The target is an HMA domain-containing protein from Alicyclobacillaceae.

Its sequence: MAEMTVKVLGMTCDHCKRAVEQALQALPGVSKAQANVAAGLATIEFTKQLSEEAVKVAIEDAGYDWGGKA

The starting antibody Fv, with heavy chain (HC) and light chain (LC) each numbered sequentially: VH: EVQLVQSGAELKKPGESLKISCKASGYNFLYHWMVWVRQMPGEGLEWMGSIYPAESDTRYSLSFEGRVTFSVDKSTTTAYLQWSSLKVSDSAIYYCARGFYGSRGKENHFPWGQGTLVTVSS VL: DIVMTQSPSSLSASVGDRVTITCRASQSIIEFLNWYQQKPGKAPKVLIYAADKLQSGIPSRFSGSGSGSHFTLTISSLQPEDFATYYCQEIYSIVKGTFGQGTKVEIK

Structure prediction before any mutation:
């Protein structure tokens, strides 16, 4: 089980948290995604190799900005 | 600019194989789920399954598992739907569509292909 | 799995009528729901996304409302070109987007 923490810009409410978490949880190999709106972070647990580009695309298509790995 | 262009209509006989295509353009093909949808004559829309091109990770509806195969060609950004042996009951329109993301509402790109009519008759 | 139930399955209406179609989800999908219009021989066309947001180019007589598990599509004054089949789809499950069974709107 591996973990990645990334910065997510533009999250301002609980609705934003659910949208980000849903988009990340749809990625192959992700077991858990948890967004922290106040910190502007998302933590992703995964069981197989997870591409930073896949994470970036999911965040941006959910409507938020990728801020890089934390 | 986002487009999904499907291959043309097919007229086949029972027992023949078939591979139909969905050419994607205007977005990052590798990192978006591609969805296949069947519509039988006079009926509603039915999710067949999905494929994630970067890893060829597939999810099949229970009704279609073992009956069709999804694949992709990353170099041509094309998704494929394939039967090894067609039945008359496979006669339908088949759509590809890009998977959806949350409700934040960037531009309203919910791209669907134009559909491929498959007719299987003896 | 999320089950989407539309009602009615069909309806007959006249030009100028107000038409209401409902969709229920078997669990909360928040506002992650699209409404589509489909005419014979054509791919579905998005009317409403995210429960209540009007797609660009769609006439303002179409509106959506609801959140959680109960959603409504309304056509305020039915026009001749609105006779079609309408579908809801949950977009909560990105990998799988479950459709309602459809509502056929026919001319009376």
């Amino acid at each position: 089980m591996a973990e990645m923490t990334v910065k997510v810009l533009g999250m301002t409410c609980d609705h934003c948290k659910r949208a980000v978490e849903q988009a990340l949880q749809a990625l192959p190999g992700v077991s858990k995604a948890q967004a922290n709106v106040a910190a502007g972070l998302a933590t992703i647990e995964f069981t197989k190799q997870l591409s930073e580009e896949a994470v970036k695309v999911a965040i941006e298509d959910a409507g938020y900005d990728w801020g890089g790995k934390a | 600019e986002v487009q999904l262009v499907q291959s043309g209509a097919e007229l086949k006989k029972p027992g023949e194989s078939l591979k139909i295509s969905c050419k994607a353009s205007g977005y990052n093909f590798l990192y978006h789920w591609m969805v296949w949808v069947r519509q039988m004559p006079g009926e509603g829309l039915e999710w067949m399954g999905s494929i994630y091109p970067a890893e060829s990770d597939t999810r099949y509806s229970l009704s279609f598992e073992g009956r069709v195969t999804f694949s992709v060609d990353k170099s041509t950004t094309t998704a494929y739907l394939q039967w090894s042996s067609l039945k008359v009951s496979d006669s339908a329109i088949y759509y590809c569509a890009r998977g959806f993301y949350g409700s934040r509402g960037k531009e309203n790109h919910f791209p669907w292909g134009q559909g491929t009519l498959v007719t299987v008759s003896s | 799995d999320i089950v989407m139930t539309q009602s009615p399955s069909s309806l007959s209406a006249s030009v100028g009528d107000r038409v209401t179609i409902t969709c229920r989800a078997s669990q909360s999908i928040i506002e992650f729901l699209n409404w589509y219009q489909q005419k014979p021989g054509k791919a579905p066309k998005v009317l409403i996304y995210a429960a209540d947001k009007l797609q660009s180019g769609i006439p303002s007589r179409f509106s959506g409302s609801g959140s959680g598990s109960h959603f409504t599509l309304t056509i305020s004054s039915l026009q001749p070109e609105d006779f079609a089949t309408y579908y809801c789809q949950e977009i909560y499950s990105i990998v799988k987007g479950t459709f309602g069974q459809g509502t056929k709107v026919e001319i009376k």

Every structure and binding effect here came from computation, with nothing measured.

We began with LC Ile30→Tyr and LC Ile94→Leu. Ile30 had rested against the target's Arg18, and Ile94 against its Ala23 and Ala26. Against the starting design, predicted binding was stronger, so this became the parent. Tyr30 stayed on Arg18, Leu94 lay across the target's Gln22, Gln25 and Ala26, and LC Glu31 gained a salt bridge to Arg18. That bridge may have helped, though neither change could be credited alone.

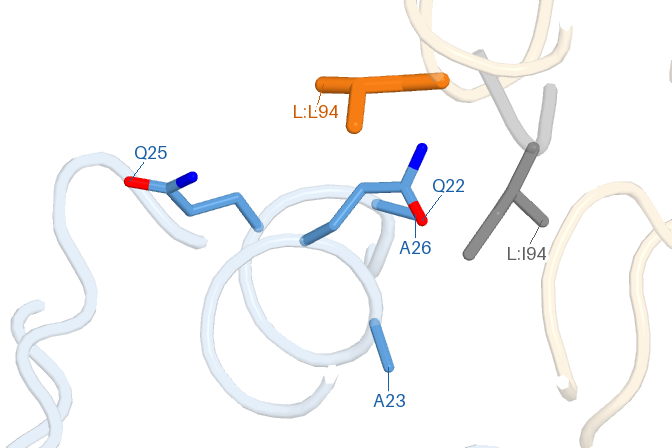
LC Ile94→Leu beside target Gln22, Ala23, Gln25 and Ala26, with the old side chain gray, the new one orange and the target's residues blue. Here and below, any dashes link polar atoms that lie close in one sampled model; a bond that most other predictions lack is treated as absent in the text.

Next came LC Ile91→Thr and LC Leu94→Lys. Ile91 had hydrogen-bonded through its backbone to target Gln22, which Leu94 also touched, along with Gln25 and Ala26. Think of this pair as neutral for predicted binding; the parent stayed. Thr91 kept the bond, which needs no particular side chain, while Lys94 touched only Gln25. Apparently some of the leucine's packing could be spared.

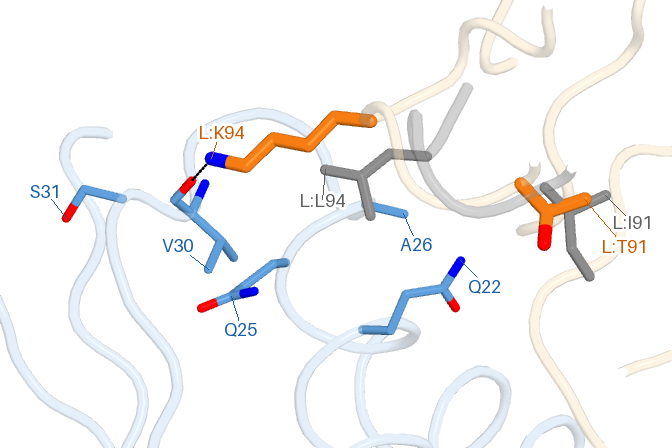
LC Leu94→Lys and LC Ile91→Thr near target Gln22, Gln25 and Ala26.

The third trial combined HC Asp57→Asn with HC Gly102→Asp. Asp57 had leaned on target Pro28 and paired with Lys48, while Gly102 grazed target Asp61 and Ala62. The computation placed this variant below the parent, and it was dropped. Asn57 still met Pro28 but lost the salt bridge, and HC Asn28 lost a hydrogen bond to target Glu53. Asp102 made only faint contact, though putting an acid near Asp61 probably didn't help.

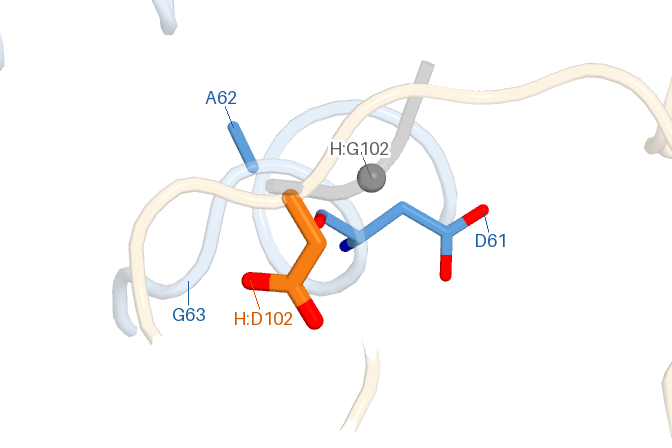
HC Gly102→Asp beside target Asp61, Ala62 and Gly63.

Then we had HC Tyr52→Lys and HC Ser103→Val. Tyr52 had covered target Leu27 and Pro28, and Ser103 shared a backbone hydrogen bond with target Asp61. These changes were predicted to make a far looser binder than the parent. The pose shifted: Lys52 bonded to the target backbone at Gln25, Leu27 and Val30, Val103 lost the Asp61 bond, and HC Tyr31 left target Glu53 and Val57. The new hydrogen bonds seemingly could not repay the disturbed packing.

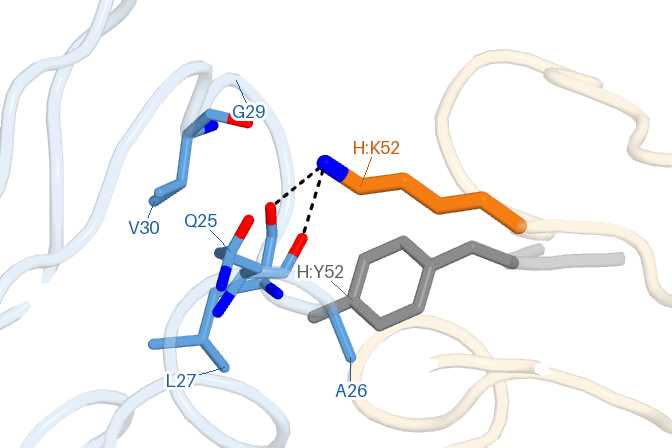
HC Tyr52→Lys near target Gln25, Ala26, Leu27 and Val30, with the old binder laid onto the new pose.

In trial five, the changes were LC Glu31→Arg and LC Leu94→Phe. Glu31 had engaged target His15 and Arg18, and Leu94 still lay on Gln22, Gln25 and Ala26. Against the parent, modelled binding was much weaker. Phe94 found target Gln22, Ala23 and Ala26, but Arg31 held no lasting contact, and HC Asp57 lost its bridge to target Lys48. Reversing the charge beside Arg18 was the likeliest cause.

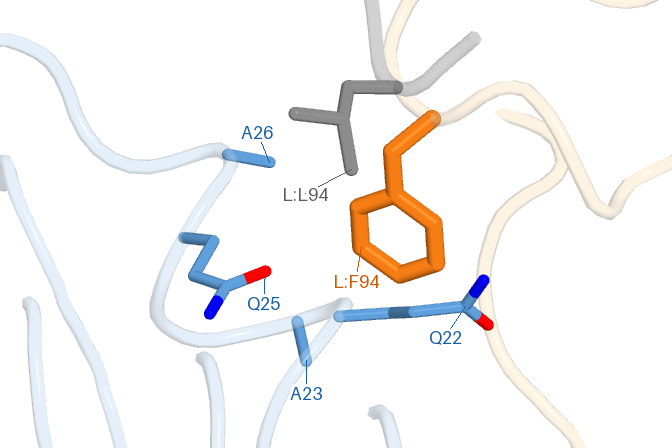
LC Leu94→Phe among target Gln22, Ala23, Gln25 and Ala26.

Trial six paired HC Tyr31→Phe with LC Tyr30→Arg. Tyr31 had sat on target Glu53, Ala54 and Val57, and Tyr30 on target Arg18. Think of this as a large predicted downgrade. Phe31 kept all those contacts, so suspicion fell on Arg30. It brought a positive charge up against Arg18, and the salt bridge from LC Glu31 disappeared.

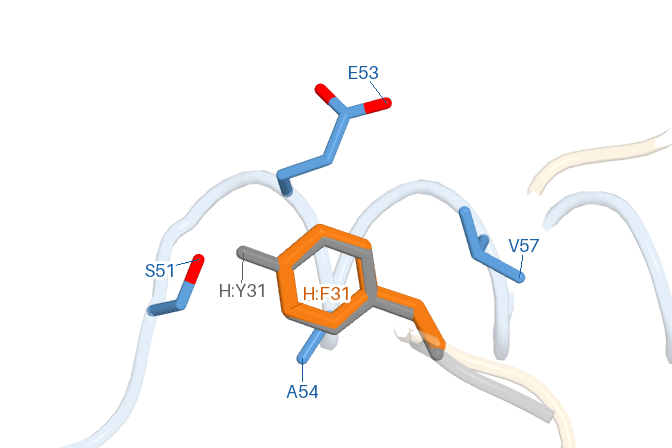
HC Tyr31→Phe against target Glu53, Ala54 and Val57.

We moved on to HC Gly105→His and LC Tyr92→Lys. Gly105 had made a backbone-to-backbone hydrogen bond with target Asp61, while Tyr92 only brushed target Gln22. The prediction put this variant level with the parent, which was retained. His105 gave up that bond and just reached target Gly63, whereas the backbone of Lys92 bonded to Gln22. Loss and gain may have cancelled.

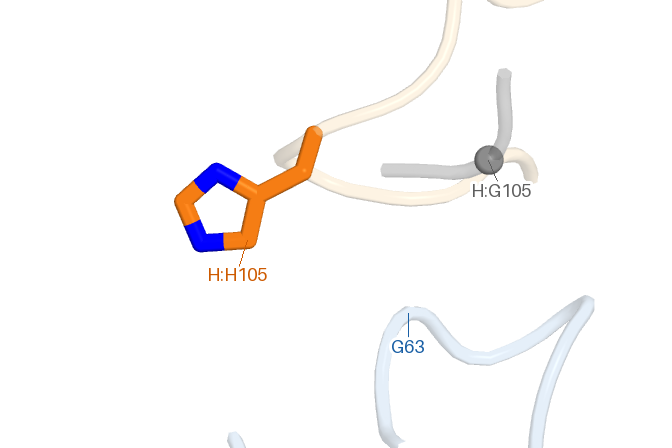
HC Gly105→His near target Gly63, with the old binder laid onto the new pose.

Trial eight brought HC Tyr52→Asn and HC Asp57→Gln. Both old residues had touched target Pro28, with Tyr52 also on Leu27 and Asp57 bridging to Lys48. The result was a far looser binder in the model. No reliable pose emerged, so there were no new contacts to read. Removing both a ring and a charge plausibly left this target loop with too little support.

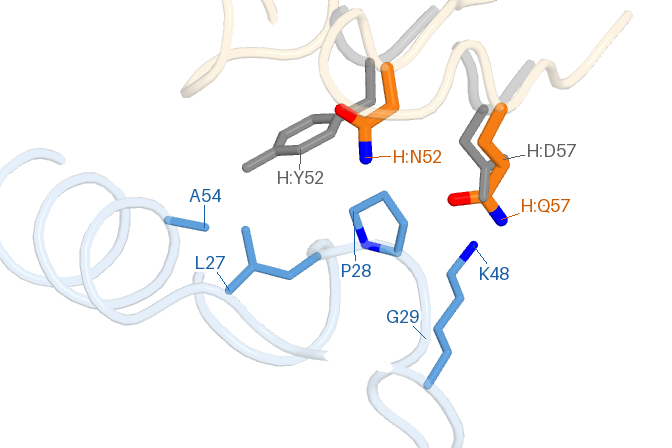
HC Tyr52→Asn and HC Asp57→Gln near target Leu27, Pro28 and Lys48, with the variant laid onto the parent's pose.

After that came HC Tyr101→Arg and LC Glu31→His. Tyr101 had lain over target Ala23, Ala26 and Ala58, and Glu31 had held His15 and Arg18. Against the parent, computed binding was far weaker. Arg101 gained a salt bridge to target Asp61 but left Ala26 and Ala58, and His31 merely rested on His15. A new ion pair apparently could not make up for losing both the ring's nonpolar packing and the Arg18 bridge.

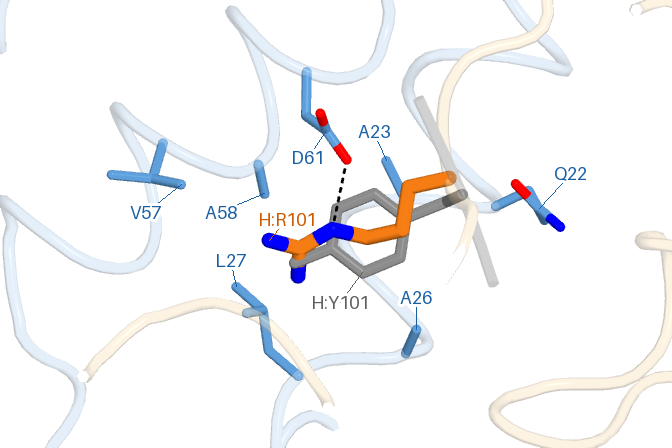
HC Tyr101→Arg among target Ala23, Ala26, Ala58 and Asp61.

In trial ten we saw HC Tyr52→Asp with HC Tyr101→Trp. The first tyrosine had covered target Leu27 and Pro28, the second the three target alanines. Think of it as a steep downgrade to expected binding. The complex could not be modelled with confidence. Aspartate is a poor partner for nonpolar side chains, and tryptophan may have been too bulky, but the two effects could not be separated.

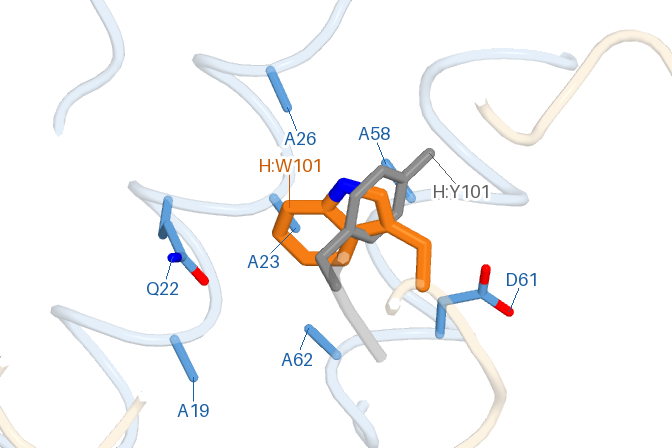
HC Tyr101→Trp near target Ala23, Ala26 and Ala58, with the variant laid onto the parent's pose.

Trial eleven joined HC Asn28→Arg to LC Val95→Pro. Asn28 had hydrogen-bonded to target Glu53, and Val95 had skimmed target Ala26. The computation placed the pair above the parent, and both changes were carried forward. Arg28 lay along Glu53 and formed a salt bridge with it, probably a firmer hold than the neutral amide had offered. Pro95 had no persistent contact, though it might have stiffened its loop.

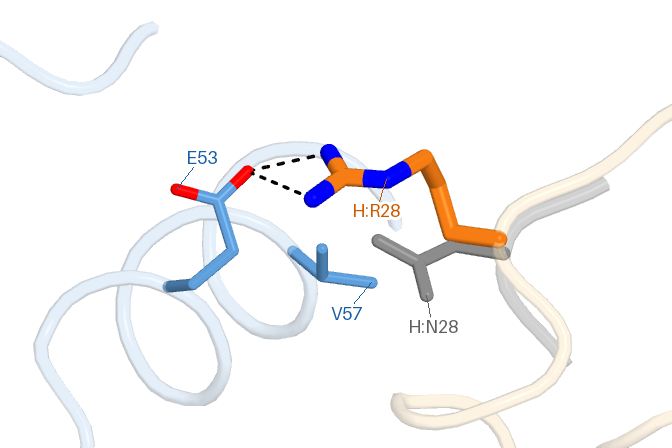
HC Asn28→Arg beside target Glu53 and Val57.

On that new parent came HC His32→Tyr and HC Glu55→Asp. His32 had touched target Val57 and hydrogen-bonded to Asp61, while Glu55 only glanced off target Pro28, Lys48 and Gln49. These changes likely made a tighter binder, by prediction, and the variant became the parent. Tyr32 packed against Val57 and Asp61, and the shorter Asp55 bridged to Lys48. HC Arg98 now paired with Asp61, and HC Tyr101 added contacts with target Leu27 and Ala58, suggesting a closer fit across the site.

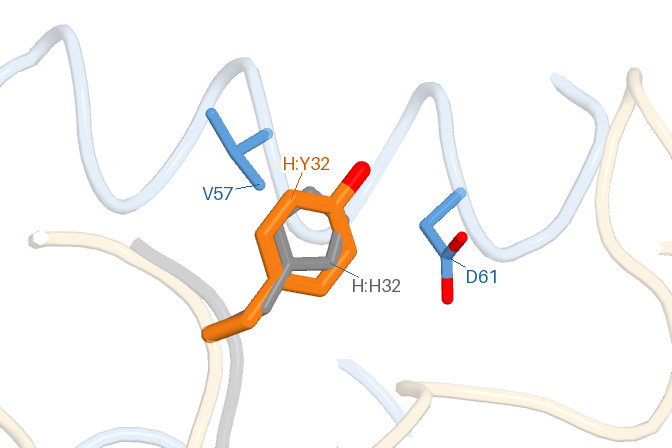
HC His32→Tyr against target Val57 and Asp61.

We then turned to LC Tyr30→Gln and LC Leu94→Met. Tyr30 had been resting on target Arg18, while Leu94 by now only grazed target Gln22 and Ala26. Against the parent, predicted binding was weaker. Both new residues kept the same partners, so the contacts did not explain the drop. Perhaps an aromatic face suited the arginine better than an amide did.

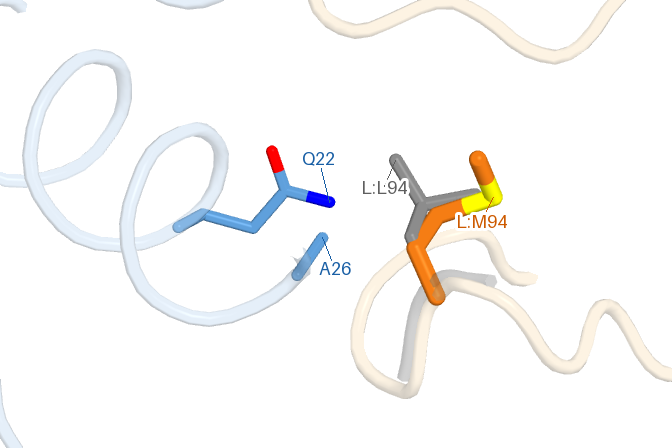
LC Leu94→Met near target Gln22 and Ala26.

Trial fourteen took HC Arg59→Gly with LC Leu94→Val. Both old residues had made only light contact, Arg59 with target Pro28 and Gly29, and Leu94 with Gln22 and Ala26. Think of this as a major predicted downgrade. No dependable pose was found, which such slight contacts hardly explained. Glycine may have loosened the binder's own structure.

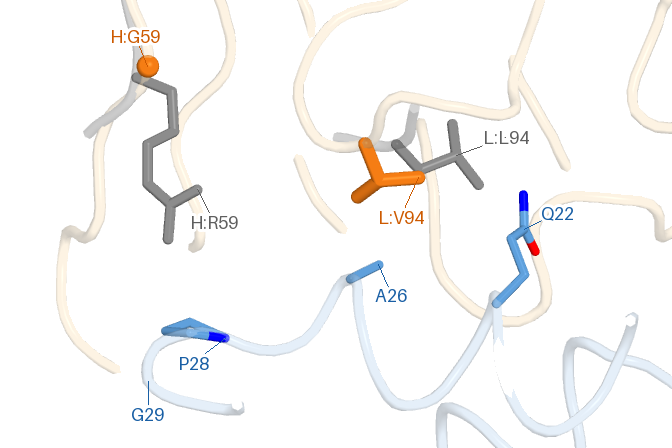
LC Leu94→Val and HC Arg59→Gly near target Gln22, Ala26, Pro28 and Gly29, with the variant laid onto the parent's pose.

Trial fifteen was HC Arg98→Phe with LC Tyr30→Phe. Arg98 had formed a salt bridge with target Asp61, and Tyr30 had lain against target Arg18. The model placed this variant far below the parent. Phe30 stayed on Arg18, but Phe98 had no stable contact, and HC Tyr101 came away from target Leu27 and Ala58. Although HC Arg28 picked up target Glu60, losing the Asp61 bridge and the nearby packing probably dominated.

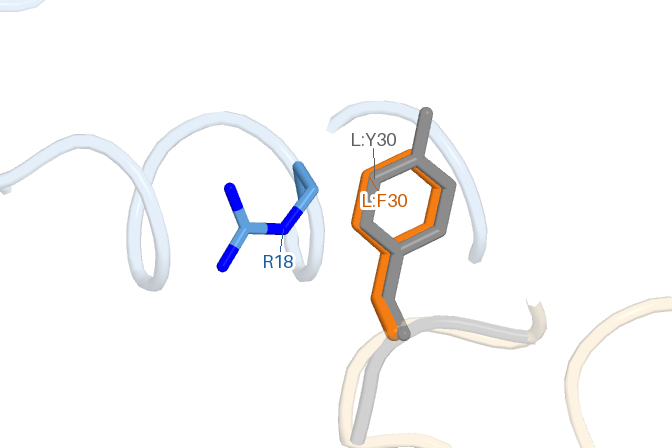
LC Tyr30→Phe against target Arg18.

So the best design was the one from trial twelve, with a confidently modelled interface and far better predicted binding than the start. It carried HC Asn28→Arg, His32→Tyr and Glu55→Asp, together with LC Ile30→Tyr, Ile94→Leu and Val95→Pro.

Its sequence: VH: EVQLVQSGAELKKPGESLKISCKASGYRFLYYWMVWVRQMPGEGLEWMGSIYPADSDTRYSLSFEGRVTFSVDKSTTTAYLQWSSLKVSDSAIYYCARGFYGSRGKENHFPWGQGTLVTVSS VL: DIVMTQSPSSLSASVGDRVTITCRASQSIYEFLNWYQQKPGKAPKVLIYAADKLQSGIPSRFSGSGSGSHFTLTISSLQPEDFATYYCQEIYSLPKGTFGQGTKVEIK

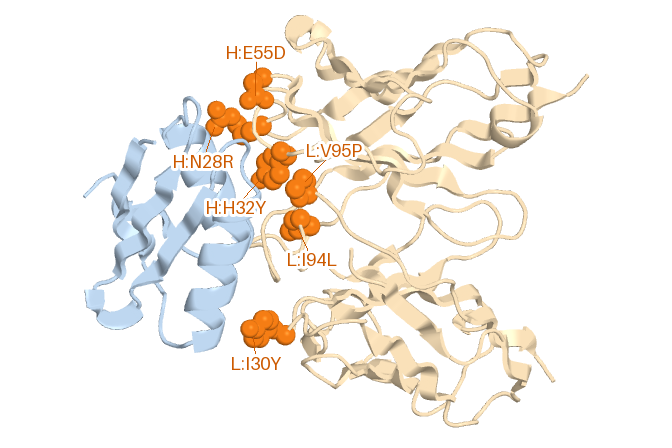
The whole final complex, with the target pale blue, the binder pale orange and side chains that differ from the start as orange spheres.

What does this target want? Changes always came in pairs, so individual preferences remain inferences. The predictions favored aromatic rings on its nonpolar surface: HC Tyr101 over target Ala23, Ala26, Leu27, Val57 and Ala58, HC Tyr52 and Trp33 at Pro28, and HC Tyr31 and Tyr32 at Val57. LC Tyr30 and Phe32 likewise covered target Arg18.

Around that packing, they favored complementary charges: HC Arg28, Arg98 and Lys106 for target Glu53, Asp61 and Asp65, HC Asp55 and Asp57 for target Lys48, and LC Glu31 for target Arg18. LC 91 worked through its backbone, and LC 92 and HC 105 tolerated the replacements tried.

They argued against positive charge at LC 30 or 31, replacing the tyrosines at HC 52 or 101, and removing the charges at HC 57 or 98 or LC 31. They also counselled caution at HC Arg59, despite its light contact. Above all, they favored adding salt bridges while leaving the aromatic packing intact.